# Substitutions in a nanobody designed against a Methylobacterium HEPN domain protein

The target is a HEPN domain-containing protein from Methylobacterium.

Target sequence: MSGASDPGDWIEKARQDARSARRLLADPPELEDAAFHVHQAVEKAAKALLVADGIRYPRGRGAGHDLVALARLIPTTHPLHAPASRLSDLTPWATAFRYPVDDPLTSEPLPTTEEIVRRLVETEMFVEAVARQVGATR

Starting nanobody (numbered sequentially, not by an antibody scheme): QVQLQESGGGLVQPGGSLRLSCAASGSVSSIISEGWYRQPPGKQREWVATIAKNGKIHYADSVKGRFAISRDNAKNTVYLQMNDLKPEDTAVYYCNAFSKPGTSWGQGTQVTVSS

Folding the sequences together gives this model.
């Protein structure tokens, strides 16, 4: 099994995103790009879990970036439901900082270095917890 | 690489206080931020507090006003002062250090809040 139907391939991609975020937080930090990669790591780890459990998720253009929607597909009795739900507030990090904004009053606030570090640590724990669940340990 | 050693856990009654310590050794100059996490019984590890290299401090909502994180740079030690402890604060507390090559964790110290 390989590609989008292989939980292990999703986990490896999630790990690549987490590593990218960590590098981007070195001095000088690139906060917007780091936040994007944190989001991407969560998305891919959540998809790994859903694929491993045979749960379908939306696949259209832009549809996979909604971490709230992905987290809701995880059964509430699953031990990883709560971690995924806590991380789902990162949904805006997929697109909010990629382009100049036309109206700063409606823009997502730029996260601090400290917030991104905290969320990356939380994300790394989630990625590895999913990896253990789906048998993709290092 | 960074090594971390926690201490200061124990049994305390509701409303009581504890002070946790986390001594860092090794490549301490590579640390970008340090923090405390906790793992309640039967739950996943959750964030408690962070102190950045520049001294900025952040807390989880559930502990704001009750817990205080601080750092003694001369001793390479981070502290967590925990006041007004509640039964839901019962957990294994882990310190961590975020650095460029990776995140380091201590072995954890048990805090139990029970009458």
């Amino acid at each position: 099994m390989s590609g989008a139907s292989d939980p292990g391939d999703w986990i490896e991609k999630a790990r690549q995103d987490a590593r990218s975020a960590r590098r981007l937080l070195a001095d000088p930090p690139e906060l917007e790009d780091a936040a994007f990669h944190v989001h991407q790591a969560v998305e891919k780890a959540a998809k790994a879990l859903l694929v491993a459990d045979g749960i379908r998720y939306p696949r259209g253009r832009g549809a996979g970036h909604d971490l709230v929607a992905l987290a809701r597909l995880i059964p509430t009795t699953h031990p990883l439901h709560a971690p995924a739900s806590r991380l789902s507030d990162l949904t805006p990090w997929a697109t909010a900082f990629r382009y100049p904004v036309d109206d700063p009053l409606t823009s997502e606030p730029l996260p601090t270095t400290e917030e991104i570090v905290r969320r990356l640590v939380e994300t790394e724990m989630f990625v590895e917890a999913v990896a253990r669940q789906v048998g993709a340990t290092r | 690489q960074v090594q971390l050693q926690e201490s200061g856990g124990g049994l305390v009654q509701p409303g009581g206080s504890l002070r946790l310590s986390c001594a860092a050794s090794g490549s301490v100059s590579s640390i970008i931020s340090e923090g405390w996490y906790r793992q309640p019984p039967g739950k996943q590890r959750e964030w408690v507090a962070t102190i950045a290299k520049n001294g900025k401090i952040h807390y989880a909502d559930s502990v704001k006003g009750r817990f205080a994180i601080s750092r003694d740079n001369a001793k390479n030690t981070v502290y967590l002062q925990m006041n007004d402890l509640k039964p839901e604060d019962t957990a294994v507390y882990y310190c961590n250090a975020f650095s460029k090559p990776g995140t380091s964790w201590g072995q954890g110290t048990q805090v139990t809040v029970s009458s």

All structures and outcomes described here are predictions from a structural model and have not been verified by measurement.

Candidate 1. The binder's Lys56 changes to Asn and its Phe98 to Asn. Lys56, in CDR2, rests against target Glu114, while Phe98, in CDR3, lies on target Arg22, Leu25, Val117, Leu120 and Val121. Compared with the starting design, the pair produces much looser predicted binding, and no reliable pose emerges. A small polar amide is probably a poor replacement for an aromatic ring on this largely hydrophobic patch, although the two substitutions are not separated here.

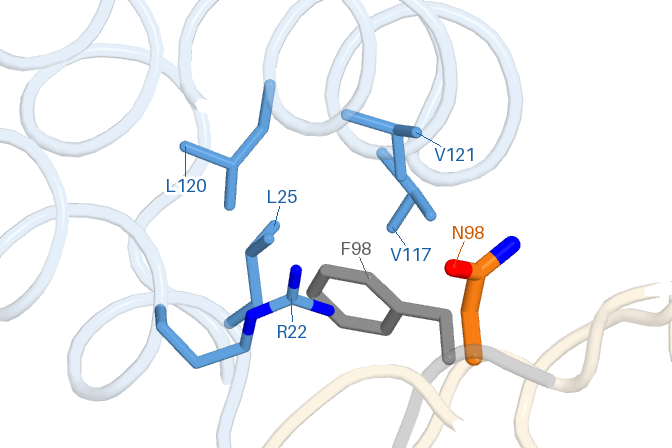
Phe98 to Asn beside target Arg22, Leu25, Val117, Leu120 and Val121, with the old side chain in gray, the new one in orange and target residues in blue. In every panel, a dashed line is a polar contact in that particular model; the text goes by what most predictions agree on, which may be fewer bonds.

Candidate 2. The binder's His58, a CDR2 residue lying against target Glu114, changes to Arg. This variant is predicted to bind more loosely than the best design so far, which is still the starting sequence. The model cannot place it with confidence. Arginine might be expected to pair with glutamate, so the loss suggests that a long, flexible side chain fits here less well than the compact ring.

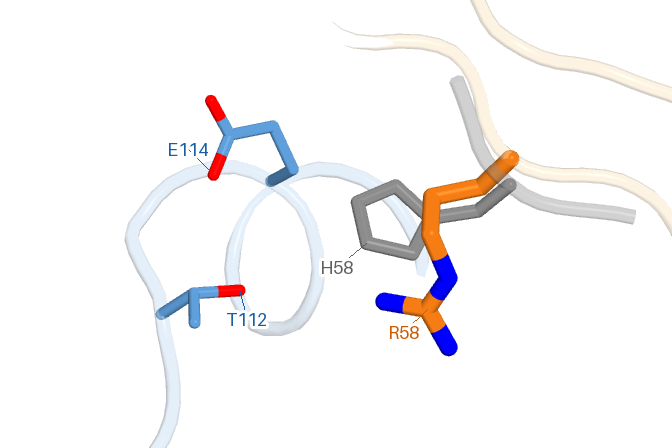
His58 to Arg, with target Thr112 and Glu114.

Candidate 3. In the binder's CDR3, Ser99 changes to Thr and Gly102 to Leu. Both original residues hydrogen-bond to target Arg22 through their backbones. In the model, the pair appears unfavorable to binding and leaves the pose uncertain. Backbone bonds depend on the shape of the loop, which a bulky leucine in place of glycine could disturb, but this candidate alone cannot show which substitution is responsible.

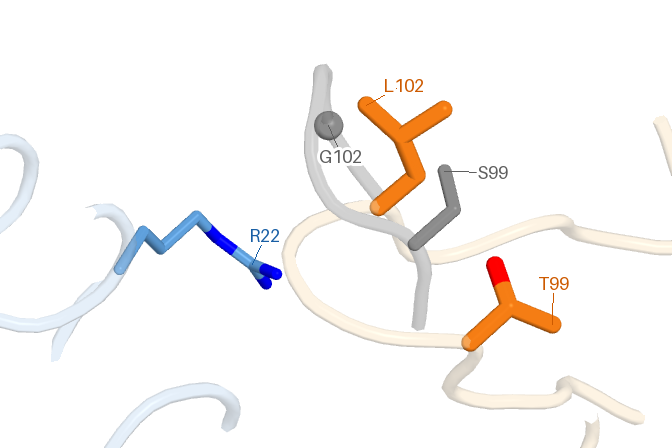
Gly102 to Leu and Ser99 to Thr, with target Arg22.

Candidate 4. The binder's Phe98 changes to Gly and its Ser99 to Thr. Phe98 covers the target patch around Leu25, Val117, Leu120 and Val121, and the Ser99 backbone bonds to target Arg22. Following these substitutions, the modelled complex shows severely impaired binding and has no dependable pose. Glycine leaves no side chain to cover the patch and makes the loop more flexible, so it is the likelier cause.

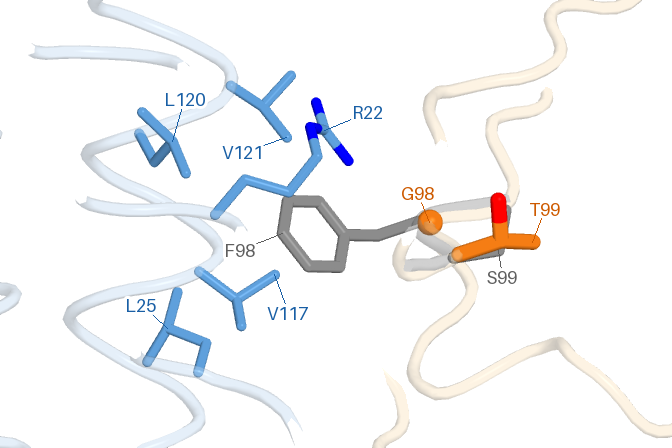
Phe98 to Gly and Ser99 to Thr, laid onto the earlier design's pose, with target Arg22, Leu25, Val117, Leu120 and Val121.

Candidate 5. The binder's Ser33 changes to Lys and its Ala52 to Leu. Ser33, in CDR1, only grazes target Val117, and Ala52, in CDR2, sits against target Glu114. Predicted affinity after these substitutions is greatly reduced, and the placement of the binder becomes uncertain. Lysine may bring a charge too close to the hydrophobic valine, or leucine may crowd a space that suits alanine.

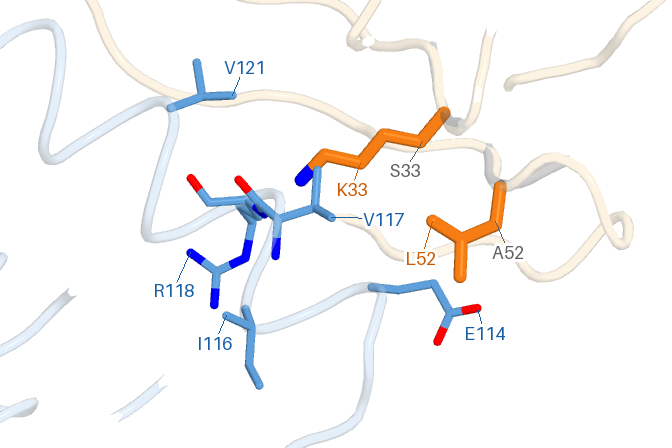
Ser33 to Lys and Ala52 to Leu, laid onto the earlier design's pose, with target Glu114, Val117, Arg118 and Val121.

Candidate 6. The binder's Phe98, whose ring contacts target Arg22 and the hydrophobic residues around Val121, changes to Lys. According to the prediction, this variant binds far worse than the best design so far, and it has no convincing pose. Because the substitution is made alone, it establishes the importance of position 98 in the model. Lysine probably puts a charge on a nonpolar surface flanked by target arginines, and like asparagine and glycine it lacks the ring's broad packing face.

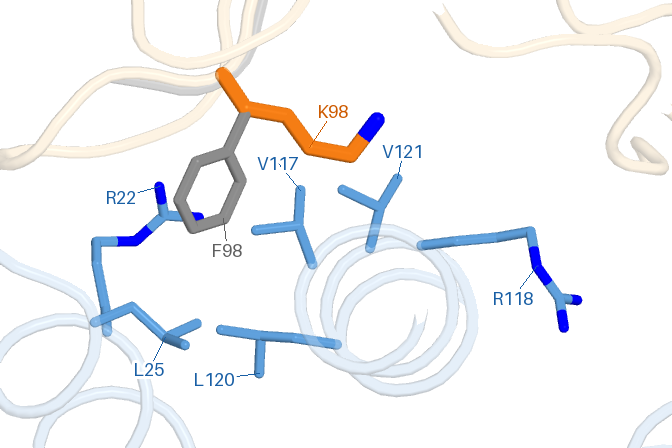
Phe98 to Lys, laid onto the earlier design's pose, with target Arg22, Leu25, Val117, Arg118, Leu120 and Val121.

Candidate 7. The binder's Pro101, a CDR3 residue in marginal contact with target Arg22, changes to Ala. This substitution produces tighter predicted binding than the best design so far. Ala101 has the same faint contact, so the contacts do not explain the gain. Removing the proline's backbone constraint may let the loop settle more comfortably. Ala101 is carried forward.

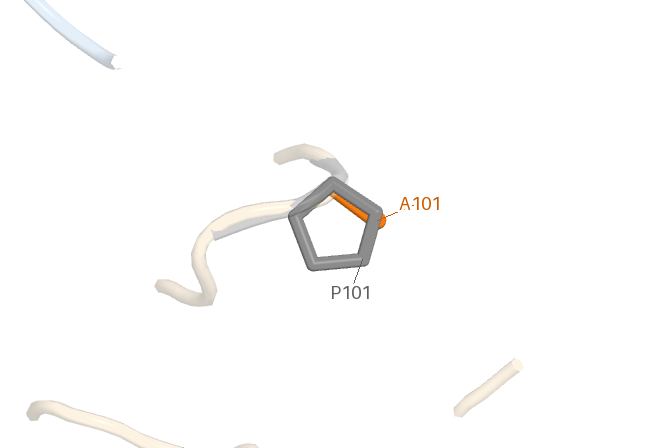
Pro101 to Ala, with no target residue close enough to be drawn.

Candidate 8. The binder's Gly102 changes to Tyr and its Thr103 to Gln. Gly102 bonds to target Arg22 through its backbone, and Thr103 hydrogen-bonds to target Arg22 and Glu124. The model flags this pair as probably much looser in binding than the best design so far, and it finds no trustworthy pose. Both replacements are larger than the originals, and either could displace the stretch of loop that holds Arg22.

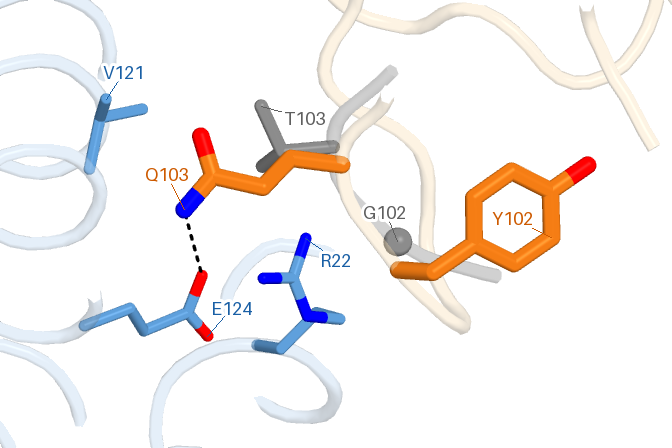
Thr103 to Gln and Gly102 to Tyr, with target Arg22, Val121 and Glu124.

Candidate 9. The binder's Ser99 changes to Thr and its Lys100 to Phe. Ser99 makes a backbone bond to target Arg22, and Lys100 lies against target Ala26. Placed in the best design so far, the pair is predicted to favor binding. Thr99 keeps the backbone bond, and Phe100 packs against target Leu25 as well as Ala26, although the binder's Thr103 loses its bond to target Glu124. The wider hydrophobic contact is a plausible source of the gain, but neither substitution is tested alone. The tolerance of Thr99 here suggests that its partners caused the losses in candidates 3 and 4. Both substitutions are retained.

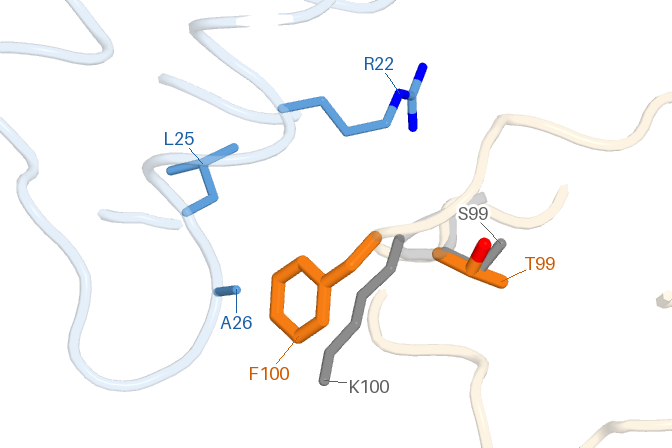
Lys100 to Phe and Ser99 to Thr, with target Arg22, Leu25 and Ala26.

Candidate 10. The binder's Ala52 changes to Gln and its Phe100 to Arg. Ala52 now only brushes target Glu114, while Phe100 covers target Leu25 and Ala26. Following these substitutions, the complex shows greatly impaired binding in the model. Gln52 packs against Glu114, but the binder's Asn54 loses its hydrogen bond to that residue. Arg100 leaves Leu25 and makes only glancing contact with target Arg22, Ala26 and Asp27. The lost bond and the lost hydrophobic packing may both contribute.

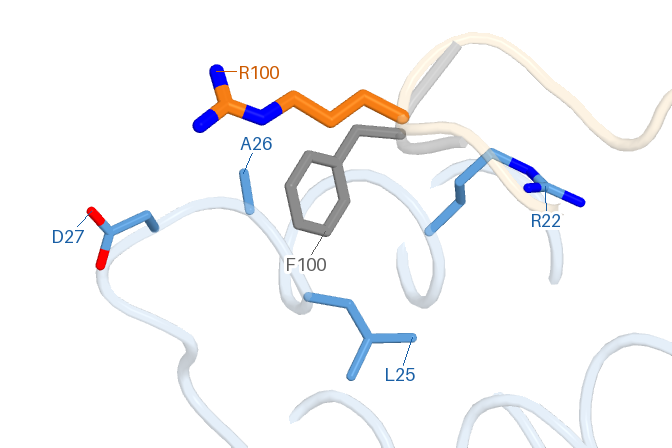
Phe100 to Arg, with target Arg22, Leu25, Ala26 and Asp27.

Candidate 11. The binder's Phe100, which lies on target Leu25 and Ala26, changes to Arg, and its Thr103, which hydrogen-bonds to target Arg22, changes to Asp. Computed affinity after these substitutions is sharply reduced, and no well-defined pose is found. Besides the removal of the aromatic ring, the aspartate places a negative charge near target Glu124, which could offset any attraction to Arg22.

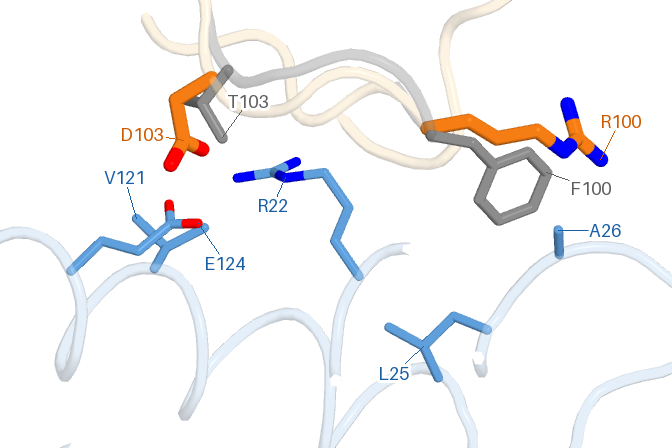
Phe100 to Arg and Thr103 to Asp, laid onto the earlier design's pose, with target Arg22, Leu25, Ala26, Val121 and Glu124.

Candidate 12. In the binder's CDR2, Asn54 changes to Lys and Lys56 to Asn. Asn54 hydrogen-bonds to target Glu114, which Lys56 now touches only lightly. According to the prediction, this variant binds about as well as the best design so far. Lys54 makes no consistent target contact, while Asn56 packs against Glu114 and hydrogen-bonds to it. The bond in effect moves along the loop, which likely explains the even result and points to Phe98 to Asn as the main problem in candidate 1. Neither substitution is kept.

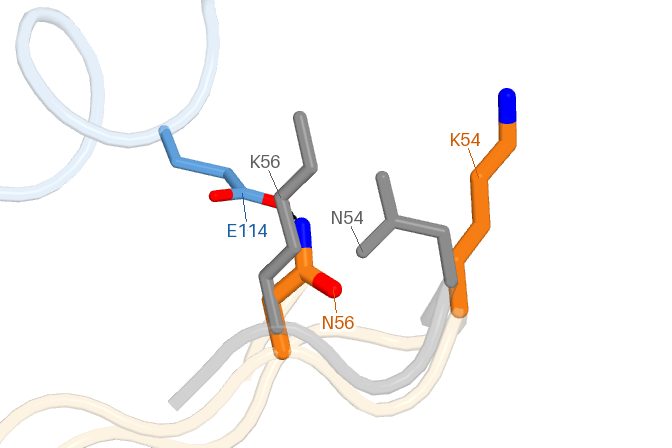
Lys56 to Asn and Asn54 to Lys, with target Glu114.

Candidate 13. The binder's Ser33, at the edge of contact with target Val117, changes to Met, and its Gly102, whose backbone bonds to target Arg22, changes to Asp. Compared with the best design so far, the pair produces tighter modelled binding. Met33 packs against target Glu114 and Val117, and Asp102 preserves the backbone bond, although the binder's Phe98 no longer packs against target Leu25. The flexible, uncharged methionine plausibly fills space that serine left open. Aspartate may complement the charge of Arg22, though no salt bridge is seen. Their separate shares are unknown, and both are carried forward.

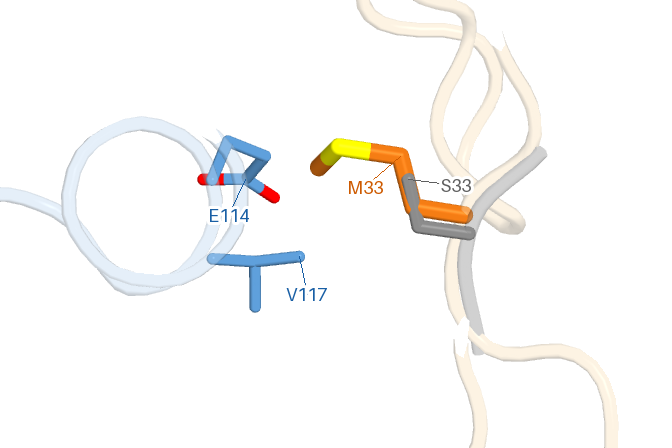
Ser33 to Met, with target Glu114 and Val117.

Candidate 14. The binder's His58 changes to Tyr and its Phe100 to Arg. His58 now makes slight contact with target Glu114, and Phe100 rests on target Leu25 and Ala26. The prediction marks this variant as probably a far looser binder than the best design so far. Tyr58 packs against Glu114, while Arg100 keeps Ala26 but loses Leu25. Arg100 accompanies a large loss with each of its different partners, which implicates the removal of Phe100 without isolating it.

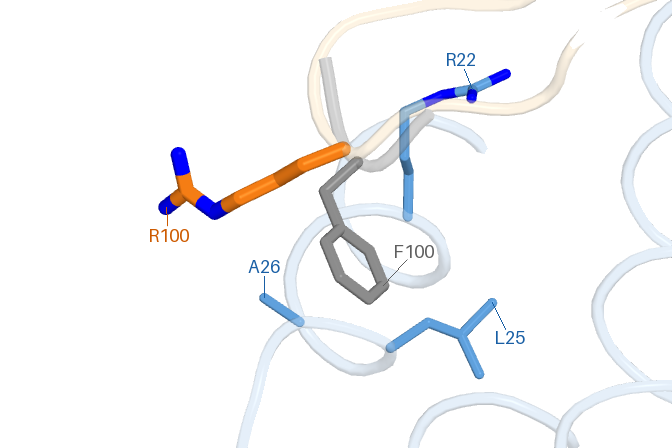
Phe100 to Arg, with target Arg22, Leu25 and Ala26.

Candidate 15. The binder's Asp102 and Thr103 each change to Tyr. Both original residues hydrogen-bond to target Arg22, Asp102 through its backbone. In the model, this pair appears strongly unfavorable to binding and yields no secure pose. As in candidate 8, bulky side chains probably do not fit the part of CDR3 that meets Arg22.

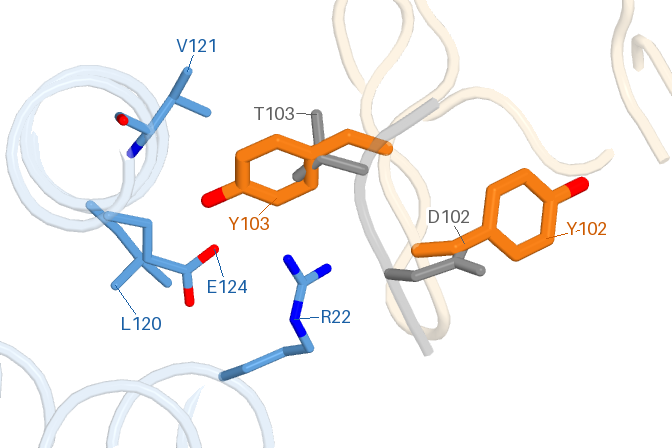
Thr103 to Tyr and Asp102 to Tyr, with target Arg22, Leu120, Val121 and Glu124.

The best design overall is candidate 13, which carries Ser33 to Met, Ser99 to Thr, Lys100 to Phe, Pro101 to Ala and Gly102 to Asp. It is predicted to bind far better than the starting design, and its interface is modelled with confidence.

Final sequence: QVQLQESGGGLVQPGGSLRLSCAASGSVSSIIMEGWYRQPPGKQREWVATIAKNGKIHYADSVKGRFAISRDNAKNTVYLQMNDLKPEDTAVYYCNAFTFADTSWGQGTQVTVSS

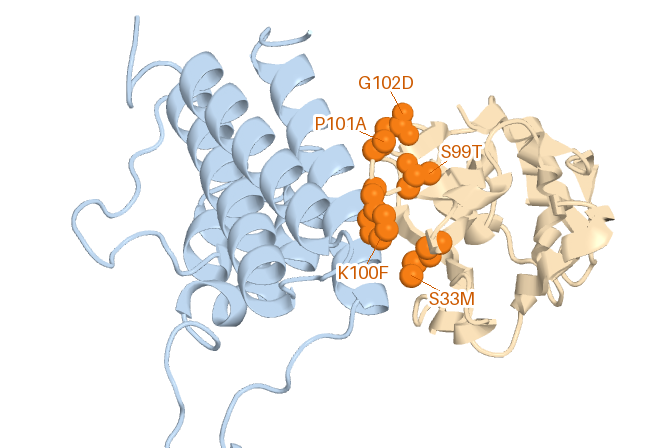
The final complex, with the target in pale blue, the binder in pale orange and the side chains that differ from the start as orange spheres.

For this target, the predictions favor hydrophobic coverage of the helical surface formed by Val117, Leu120, Val121 and Met125. The binder's Phe98 is central, and small, polar or charged replacements all accompany large losses. The binder's framework extends the contact through residues that are never varied: Tyr37 and Trp105 on target Val121 and Met125, Arg45 on Met125, Trp47 on Arg118, and Gln44 on Leu80 and Pro83. At the edges, the favored design has an aromatic ring at binder position 100 over target Leu25 and Ala26, and methionine at position 33 against target Glu114 and Val117.

The predictions also favor hydrogen bonds to target Arg22 and Glu114. Arg22 is held by the binder's Thr103 and the backbones of positions 99 and 102, in a loop that fares better with alanine than proline at 101. Glu114 accepts an asparagine at either binder position 54 or 56. Arginine at binder position 58 is disfavored on its own. On the evidence of paired substitutions only, it also seems best to avoid arginine at 100, lysine at 33, larger residues at 52, leucine or tyrosine at 102, and replacement of Thr103.